The target was the PhiRv1 phage protein from Mycobacteriaceae, or possibly one domain of it. Its site was mostly helical: one stretch ran from Gln33 to Ile48, a loop carried Trp52, Pro54 and Leu55, and another helical stretch ran from Gln58 to Leu67.

Target sequence: MPVLSHEARHHRARVAALSRDRGSDDPELTQAQDDLRNAMLRERAKKIVDDWAPLTDQQRQDIAAILLTGSSRGSGDAA

The starting design was a 93-residue minibinder that met this site with two helices.

Starting sequence: SKYEEKLEKAIEAAEKVRKEQRKALIELLIKYREIVEKSQEEIEKMDLSFEEKLERLLEVYDEILEELKGKVEKLNDYYAKKIARAVRRAMNQ

The two are predicted to dock like this:
């Protein structure tokens, strides 16, 4: 099972490789940057929240759904 | 049995308060999500590199989650006391 820091390293390598040959508006570079940003934010927030005082499973699910994964969903108006 | 009826009422009372607690938590989380989203929008407008913007956004998360931790702890403590009172009432009636 891949470690979350492994996912971020993968996306960082993609950003570096694409940055050498692509313009800043390139859609593939933009997607790799978005993937890296999302992976690093998720990993940082999960580590911090896992260290909080006991939370119920429902509370952990609500925190993840609302704060950790929903900030850039495609249908944000519905969120 | 009458004891079983009191237990069922106590469970129902606790569940009602837990629903209130969940609603309060969701409202709190939405407030902080909006703060993060606004910060991200402002950071994206800055004349900074991708890596600098990402570092700034990670700092926002650190600050927001530290503040939110305190508020969630207070919310959980408040509702734990409210649940205990509701259960005590149901078991003593």
């Amino acid at each position: 099972m891949p470690v979350l820091s492994h996912e971020a390293r993968h996306h960082r390598a993609r950003v570096a490789a694409l940055s050498r040959d692509r313009g800043s508006d390139d859609p593939e570079l933009t997607q790799a940057q978005d993937d890296l940003r999302n992976a690093m934010l998720r990993e940082r927030a999960k580590k911090i929240v896992d260290d909080w005082a006991p939370l119920t499973d429902q509370q952990r699910q609500d925190i993840a759904a609302i704060l950790l994964t929903g900030s850039s969903r495609g249908s944000g108006d519905a969120a | 049995s009458k004891y079983e009826e009191k237990l069922e009422k106590a469970i129902e009372a606790a569940e009602k308060v837990r629903k209130e607690q969940r609603k309060a938590l969701i409202e709190l989380l939405i407030k902080y999500r909006e703060i993060v989203e606004k910060s991200q929008e402002e950071i994206e407008k800055m004349d900074l590199s991708f890596e600098e913007k990402l570092e700034r956004l990670l700092e926002v998360y650190d600050e927001i989650l530290e503040e939110l931790k305190g508020k969630v702890e207070k919310l959980n403590d408040y509702y734990a006391k409210k649940i205990a009172r509701a259960v005590r009432r149901a078991m003593n009636q």

All structures and effects on binding described here came from a prediction model, not from bench experiments. Each mutant was made from the best design so far, the incumbent, and compared with it.

The first mutant was L25F, in the binder's first helix, where Leu25 rested against the target's Gln59. It scored about level with the incumbent and was not kept. The phenylalanine reached the target's Asp62 and Ile63 as well as Gln59, so there seemed to be room for a ring, although the wider contact brought no clear benefit on its own.

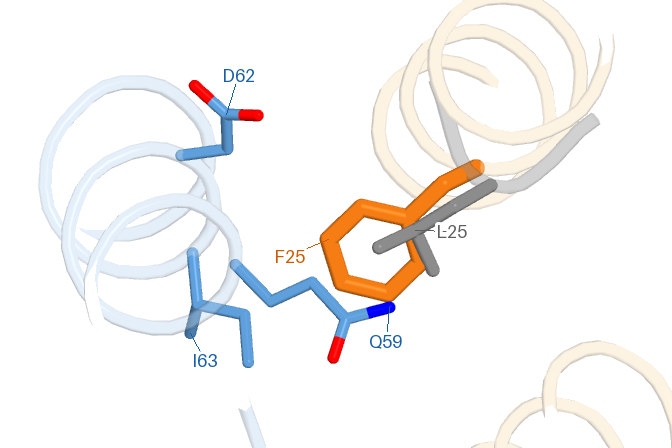
L25F beside the target's Gln59, Asp62 and Ile63, with the old side chain in gray, the new one in orange and target residues in blue. Each close-up shows one of several predicted models, with close polar atoms joined by dashes; the text counts only contacts that most of the models share.

Next, L25F was paired with Q40N, also in the first helix, where the binder's Gln40 only grazed the target's Arg37. Predicted binding was again essentially unchanged. Phe25 made the same contacts as before, while the shorter Asn40 had no consistent partner on the target. Giving up such a marginal contact apparently cost little.

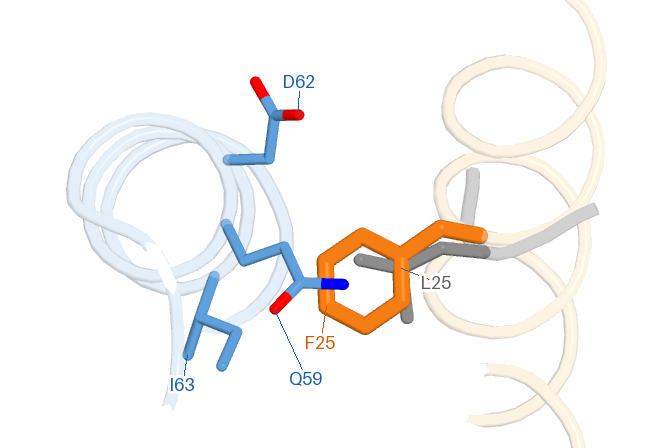
L25F with the target's Gln59, Asp62 and Ile63.

In the second helix, L57S replaced a leucine that lay against the target's Arg37 and Leu41. This mutant scored neither above nor below the incumbent to any real degree and was set aside. Serine hardly reached either partner, but the binder's Ile26 picked up the target's Asp62, and its Leu54 picked up Met40. Those contacts may have offset the lost packing.

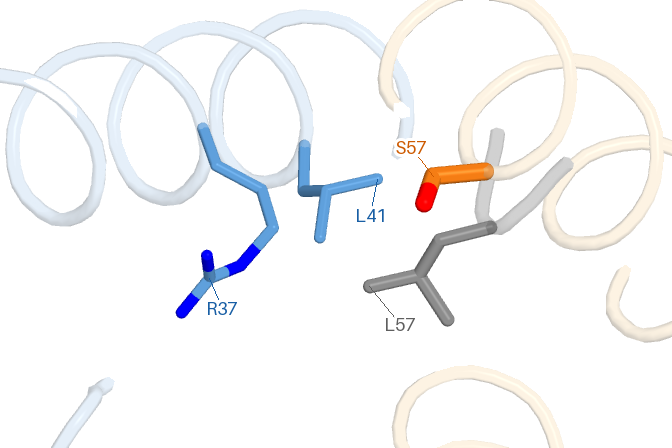
L57S near the target's Arg37 and Leu41.

D62E and K69W were tried together in the second helix. The binder's Asp62 formed a salt bridge with the target's Arg44, and its Lys69 leaned on the target's Trp52. The pair was predicted to impair binding severely, and the model could no longer place the binder with confidence. Glutamate keeps the charge but extends it farther, and tryptophan is much bulkier than lysine. Either could have spoiled the fit.

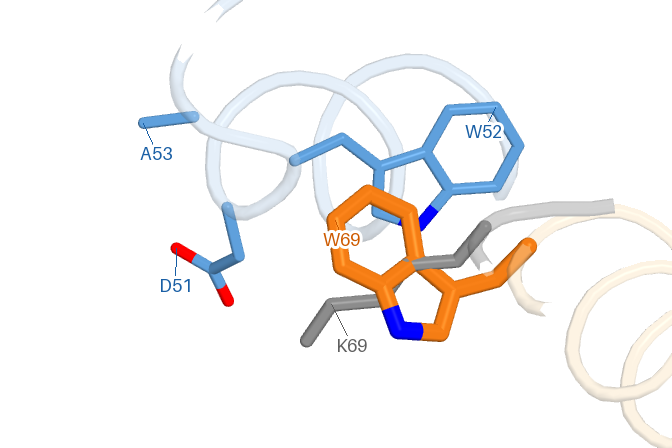
K69W with the target's Asp51, Trp52 and Ala53.

Y61A changed a second-helix tyrosine that packed against the target's Leu41 and Ala45. It scored below the incumbent. Alanine kept only a faint contact with Leu41, and new packing elsewhere, from the binder's Gln40 to Arg37 and its Leu54 to Met40, did not make up the difference. This nonpolar patch probably needed more side chain than a methyl group to cover it.

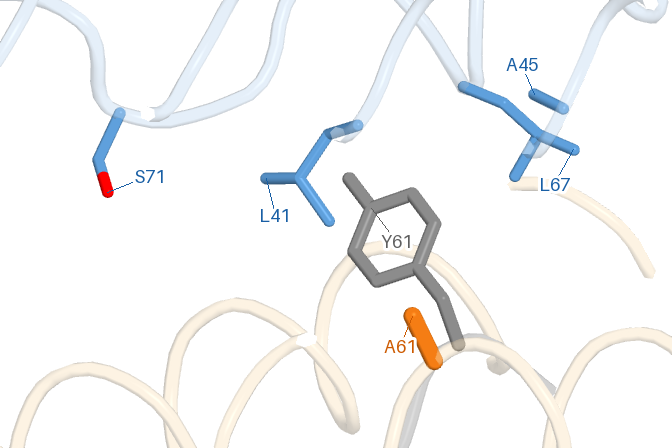
Y61A with the target's Leu41, Ala45, Leu67 and Ser71.

The following mutant combined R22Y and L29H in the first helix. The binder's Arg22 touched the target's Gln58 and paired with its Asp62, while Leu29 sat on the target's Asp62, Ile63 and Ile66. Predicted binding fell far below the incumbent's, with no reliable pose to inspect. Tyrosine cannot make the salt bridge, and histidine is a polar partner for isoleucines, so both swaps were plausible causes.

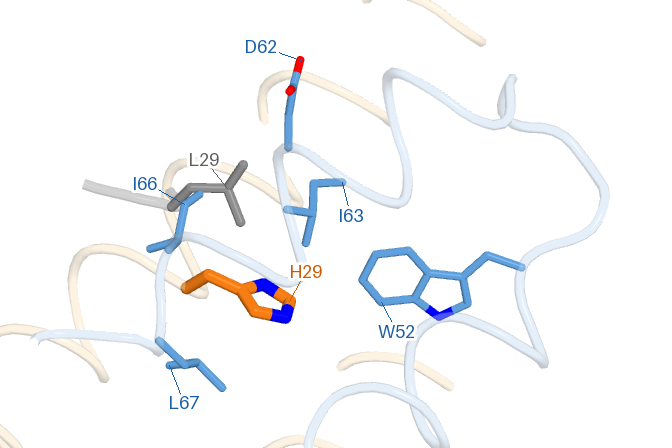
L29H with the target's Trp52, Asp62, Ile63, Ile66 and Leu67.

L58S came with E73L, both in the second helix. The binder's Leu58 packed on the target's Met40 and Arg44, whereas Glu73 just brushed its Ala53. The mutant was predicted to impair binding. Ser58 hydrogen-bonded to Arg44 but no longer covered Met40, and Leu73 found no stable contact. The pose also shifted, bringing the binder's Tyr61 onto Met40 and Arg44 and taking its Leu54 off Arg37. Lost nonpolar packing at position 58 was a likely cause, though that swap was not tested alone.

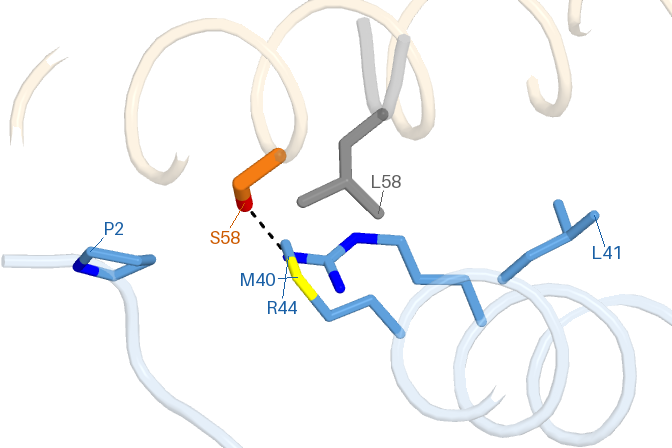
L58S with the target's Pro2, Met40, Leu41 and Arg44.

L25F then returned alongside L57M. The leucines in question touched the target's Gln59 from position 25, and its Arg37 and Leu41 from position 57. This combination was predicted to improve binding and became the incumbent. Phe25 again spanned Gln59, Asp62 and Ile63, and Met57 packed on Leu41. Elsewhere, the binder's Glu44 formed a salt bridge with the target's Arg37, its Ile26 reached the target's Asp62, and its Leu54 traded Leu36 for Met40.

Since L25F alone had been neutral, the gain seemed to need the methionine, either by itself or with the ring. Its flexible side chain may have let the neighboring residues settle more favorably.

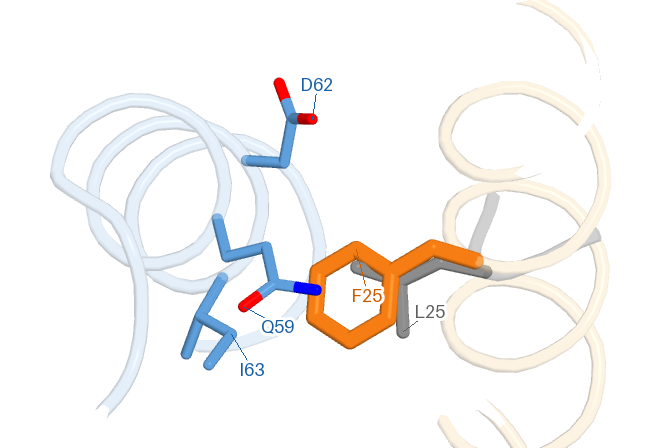
L25F against the target's Gln59, Asp62 and Ile63.

With both swaps carried forward, the next mutant added L29S and Q40R. The binder's Leu29 now contacted the target's Leu67 as well as Asp62, Ile63 and Ile66, and Gln40 still skimmed Arg37. It scored far below the incumbent and gave no trustworthy complex. Serine would leave the hydrophobic cluster poorly covered, and arginine would bring a positive charge near Arg37, but the two effects could not be separated.

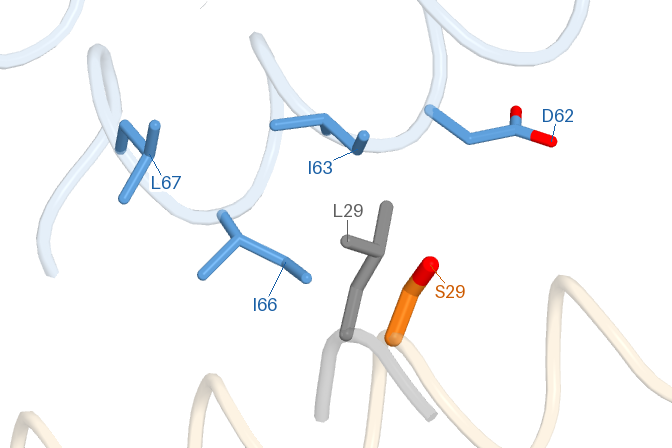
L29S with the target's Asp62, Ile63, Ile66 and Leu67.

L54S and L58D altered neighboring turns of the second helix. The binder's Leu54 lay on the target's Arg37, Met40 and Leu41, and Leu58 on Met40, Leu41 and Arg44. Together the swaps were predicted to impair binding. Ser54 retained Arg37 and Asp58 made a salt bridge with Arg44, but neither packed on Met40 or Leu41.

The binder's Arg33 gained packing on Leu67 and hydrogen bonds to the backbone of Ile66 and Thr69, while its Leu29, Phe50 and Val72 lost the target's Leu67, Leu36 and Trp52, respectively. The new polar contacts apparently could not replace the hydrophobic ones.

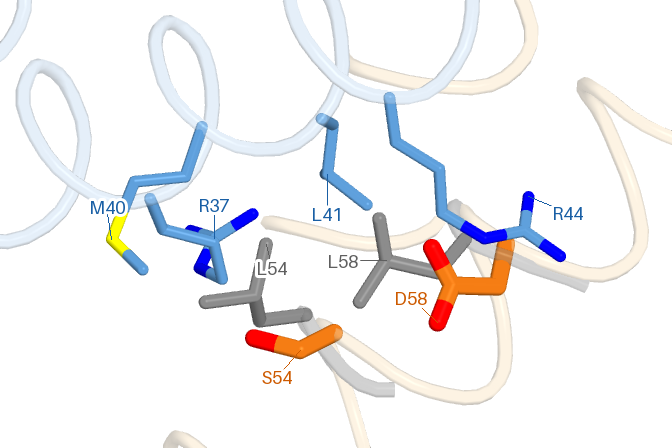
L58D and L54S with the target's Arg37, Met40, Leu41 and Arg44.

R22Q and L65D changed one position in each helix. The binder's Arg22 engaged the target's Gln58 and Asp62, and Leu65 nestled against Ala45 and Ile48. The predicted loss of binding was large, and the binder's placement became uncertain. Glutamine lacks the charge for a salt bridge, and aspartate is costly to bury against nonpolar residues, so either might have been responsible.

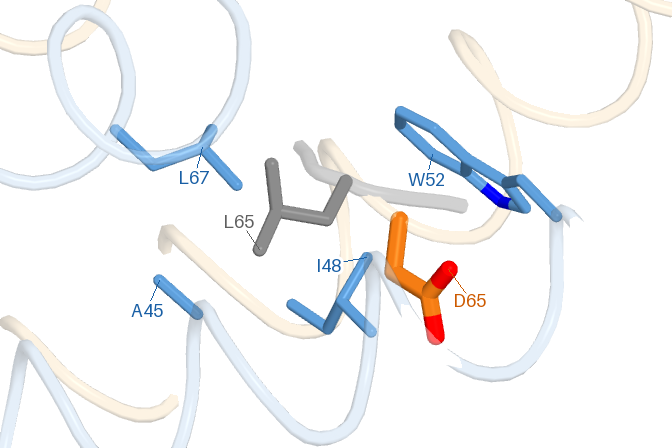
L65D with the target's Ala45, Ile48, Trp52 and Leu67.

Another mutant spanning both helices carried Y32V and N76Y. The binder's Tyr32 had only a glancing contact with the target's Leu67, and Asn76 hydrogen-bonded to Gln59. This one scored well below the incumbent, a large drop that left no credible pose. A bulky ring at position 76 may have disrupted that hydrogen bond, or valine, a poor helix former, may have unsettled the binder itself.

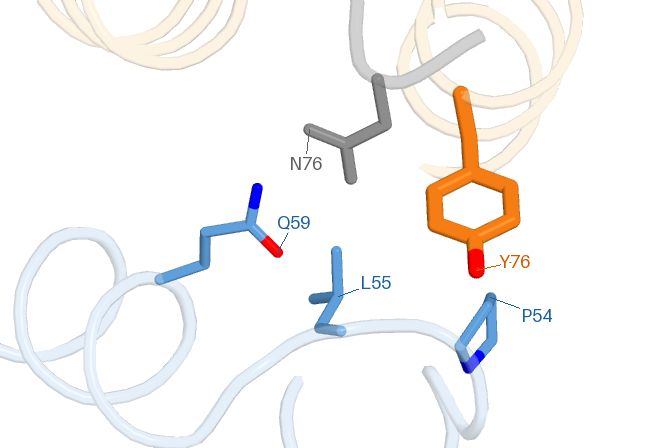
N76Y with the target's Pro54, Leu55 and Gln59.

F25Y added a hydroxyl to the binder ring that lay across the target's Gln59, Asp62 and Ile63. This single swap was predicted to impair binding drastically, and no dependable pose emerged. Because leucine and phenylalanine had both been accepted here, the hydroxyl probably either lacked room or would have been buried without a hydrogen-bond partner.

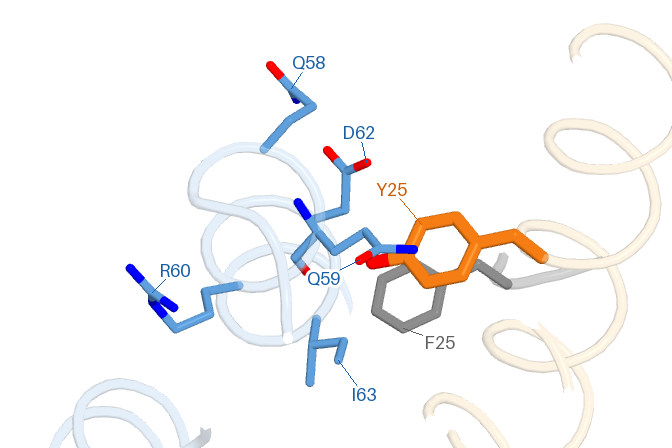
F25Y with the target's Gln58, Gln59, Arg60, Asp62 and Ile63.

L29M and L58K came next. The binder's Leu29 faced the target's Asp62, Ile63, Ile66 and Leu67, and its Leu58 faced Met40, Leu41 and Arg44. The mutant scored far below the incumbent and could not be docked convincingly. Lysine would put a positive charge on a nonpolar patch beside Arg44, while methionine keeps leucine's hydrophobicity but changes its shape. The lysine looked the likelier problem, but that remained an inference.

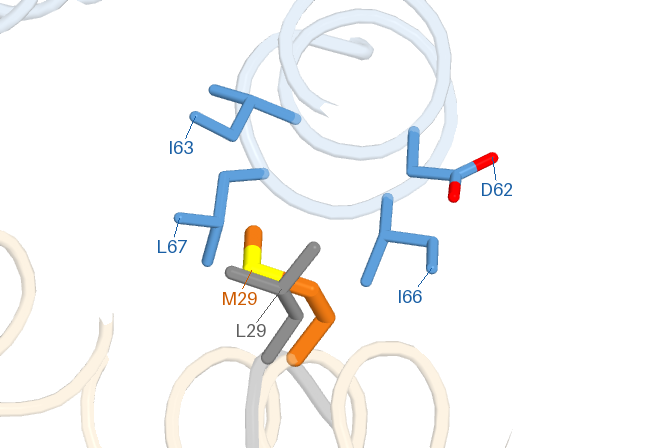
L29M, laid onto the earlier design's pose, with the target's Asp62, Ile63, Ile66 and Leu67.

V36I was combined with Q40N in the first helix. The binder's Val36 had no regular contact with the target, and Gln40 lightly touched Arg37. The pair scored above the incumbent and replaced it. Ile36 still made no lasting contact, Asn40 just reached the target's Leu41, and the binder's Met57 now packed on Arg37 too. These small differences did not really explain the gain. Q40N had been neutral in an earlier background, so tighter packing within the binder from isoleucine was a possibility, but neither swap could be credited alone.

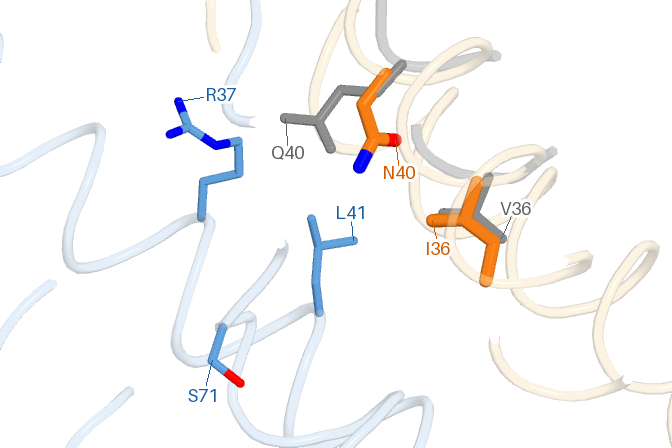
Q40N and V36I with the target's Arg37, Leu41 and Ser71.

On that design, L54E and L65Y were made in the second helix. The binder's Leu54 touched the target's Arg37 and Met40, and Leu65 touched Ala45 and Ile48. They were predicted to impair binding. Tyr65 kept those partners and added Val49, Trp52 and Leu67, but Glu54 held only Arg37, with no salt bridge. The binder's Glu44 came close to the like-charged Asp34 of the target, and its Leu29 and Phe50 lost Leu67 and Leu36. Uncovering Met40 or wedging in a larger ring could each have outweighed the extra contacts.

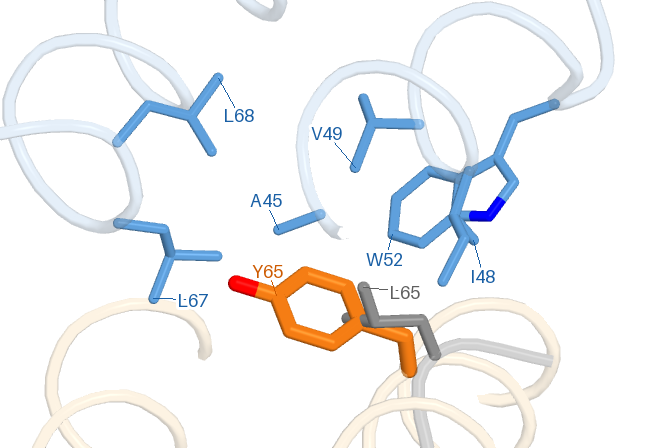
L65Y with the target's Ala45, Ile48, Val49, Trp52, Leu67 and Leu68.

Y61L revisited the binder tyrosine that rested on the target's Leu41 and Ala45. It was predicted to improve binding and took over as the incumbent. Leucine kept both contacts and also packed against Arg44. Taken with the alanine result, this suggested that the patch suited a medium-sized hydrophobic side chain, big enough to cover it and more compact than tyrosine.

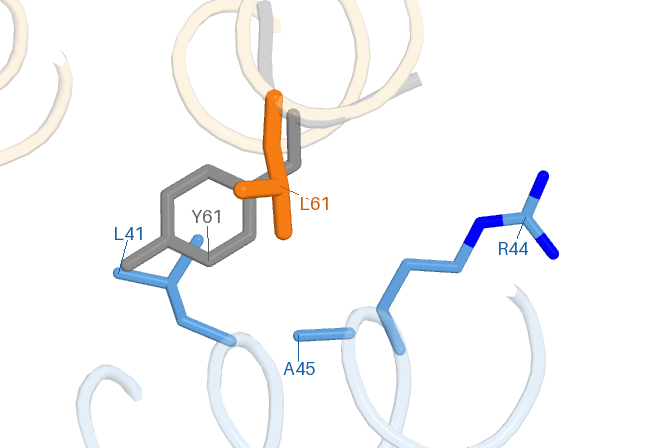
Y61L with the target's Leu41, Arg44 and Ala45.

That mutant was the best design overall. It carried L25F, V36I, Q40N, L57M and Y61L, scored far above the starting design, and had a confidently predicted interface.

Final sequence: SKYEEKLEKAIEAAEKVRKEQRKAFIELLIKYREIIEKSNEEIEKMDLSFEEKLERMLEVLDEILEELKGKVEKLNDYYAKKIARAVRRAMNQ

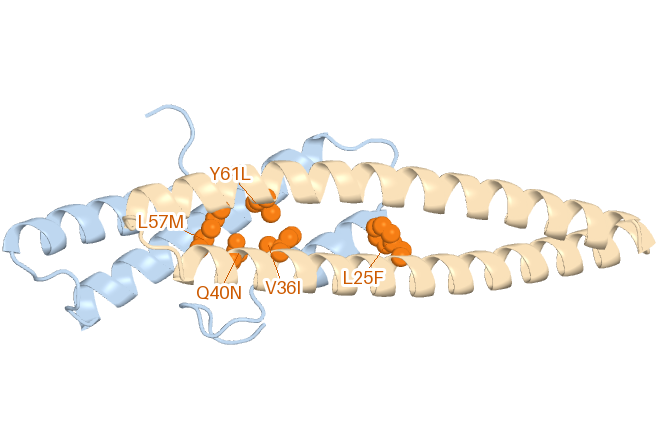
The final complex, with the target in pale blue, the binder in pale orange and the side chains that differ from the start as orange spheres.

Overall, the predictions favored a binder that covered both helical stretches of the target with well-fitting nonpolar side chains. On the first helix, that meant Phe25 and Leu29, supported by Ile26 and Ile30, over the target's surface from Gln59 to Leu67. On the second, it meant Leu54, Met57, Leu58, Leu61 and Leu65 along the target's Arg37 to Ile48, with Phe50 on Leu36 and with Leu68 and Lys69 on Trp52. Position 57 also tolerated serine, and Ile36 with Asn40 helped from the margin.

The favored designs also kept salt bridges from the binder's Arg22 to the target's Asp62 and from the binder's Asp62 to the target's Arg44, plus the hydrogen bond from the binder's Asn76 to Gln59. These positions were only changed in double mutants, so their individual worth stayed uncertain.

The predictions argued most directly against tyrosine at binder position 25 and alanine at 61. With the same caution about paired swaps, they disfavored polar or charged residues at 29, 54, 58 and 65, even where those offered a new hydrogen bond or salt bridge.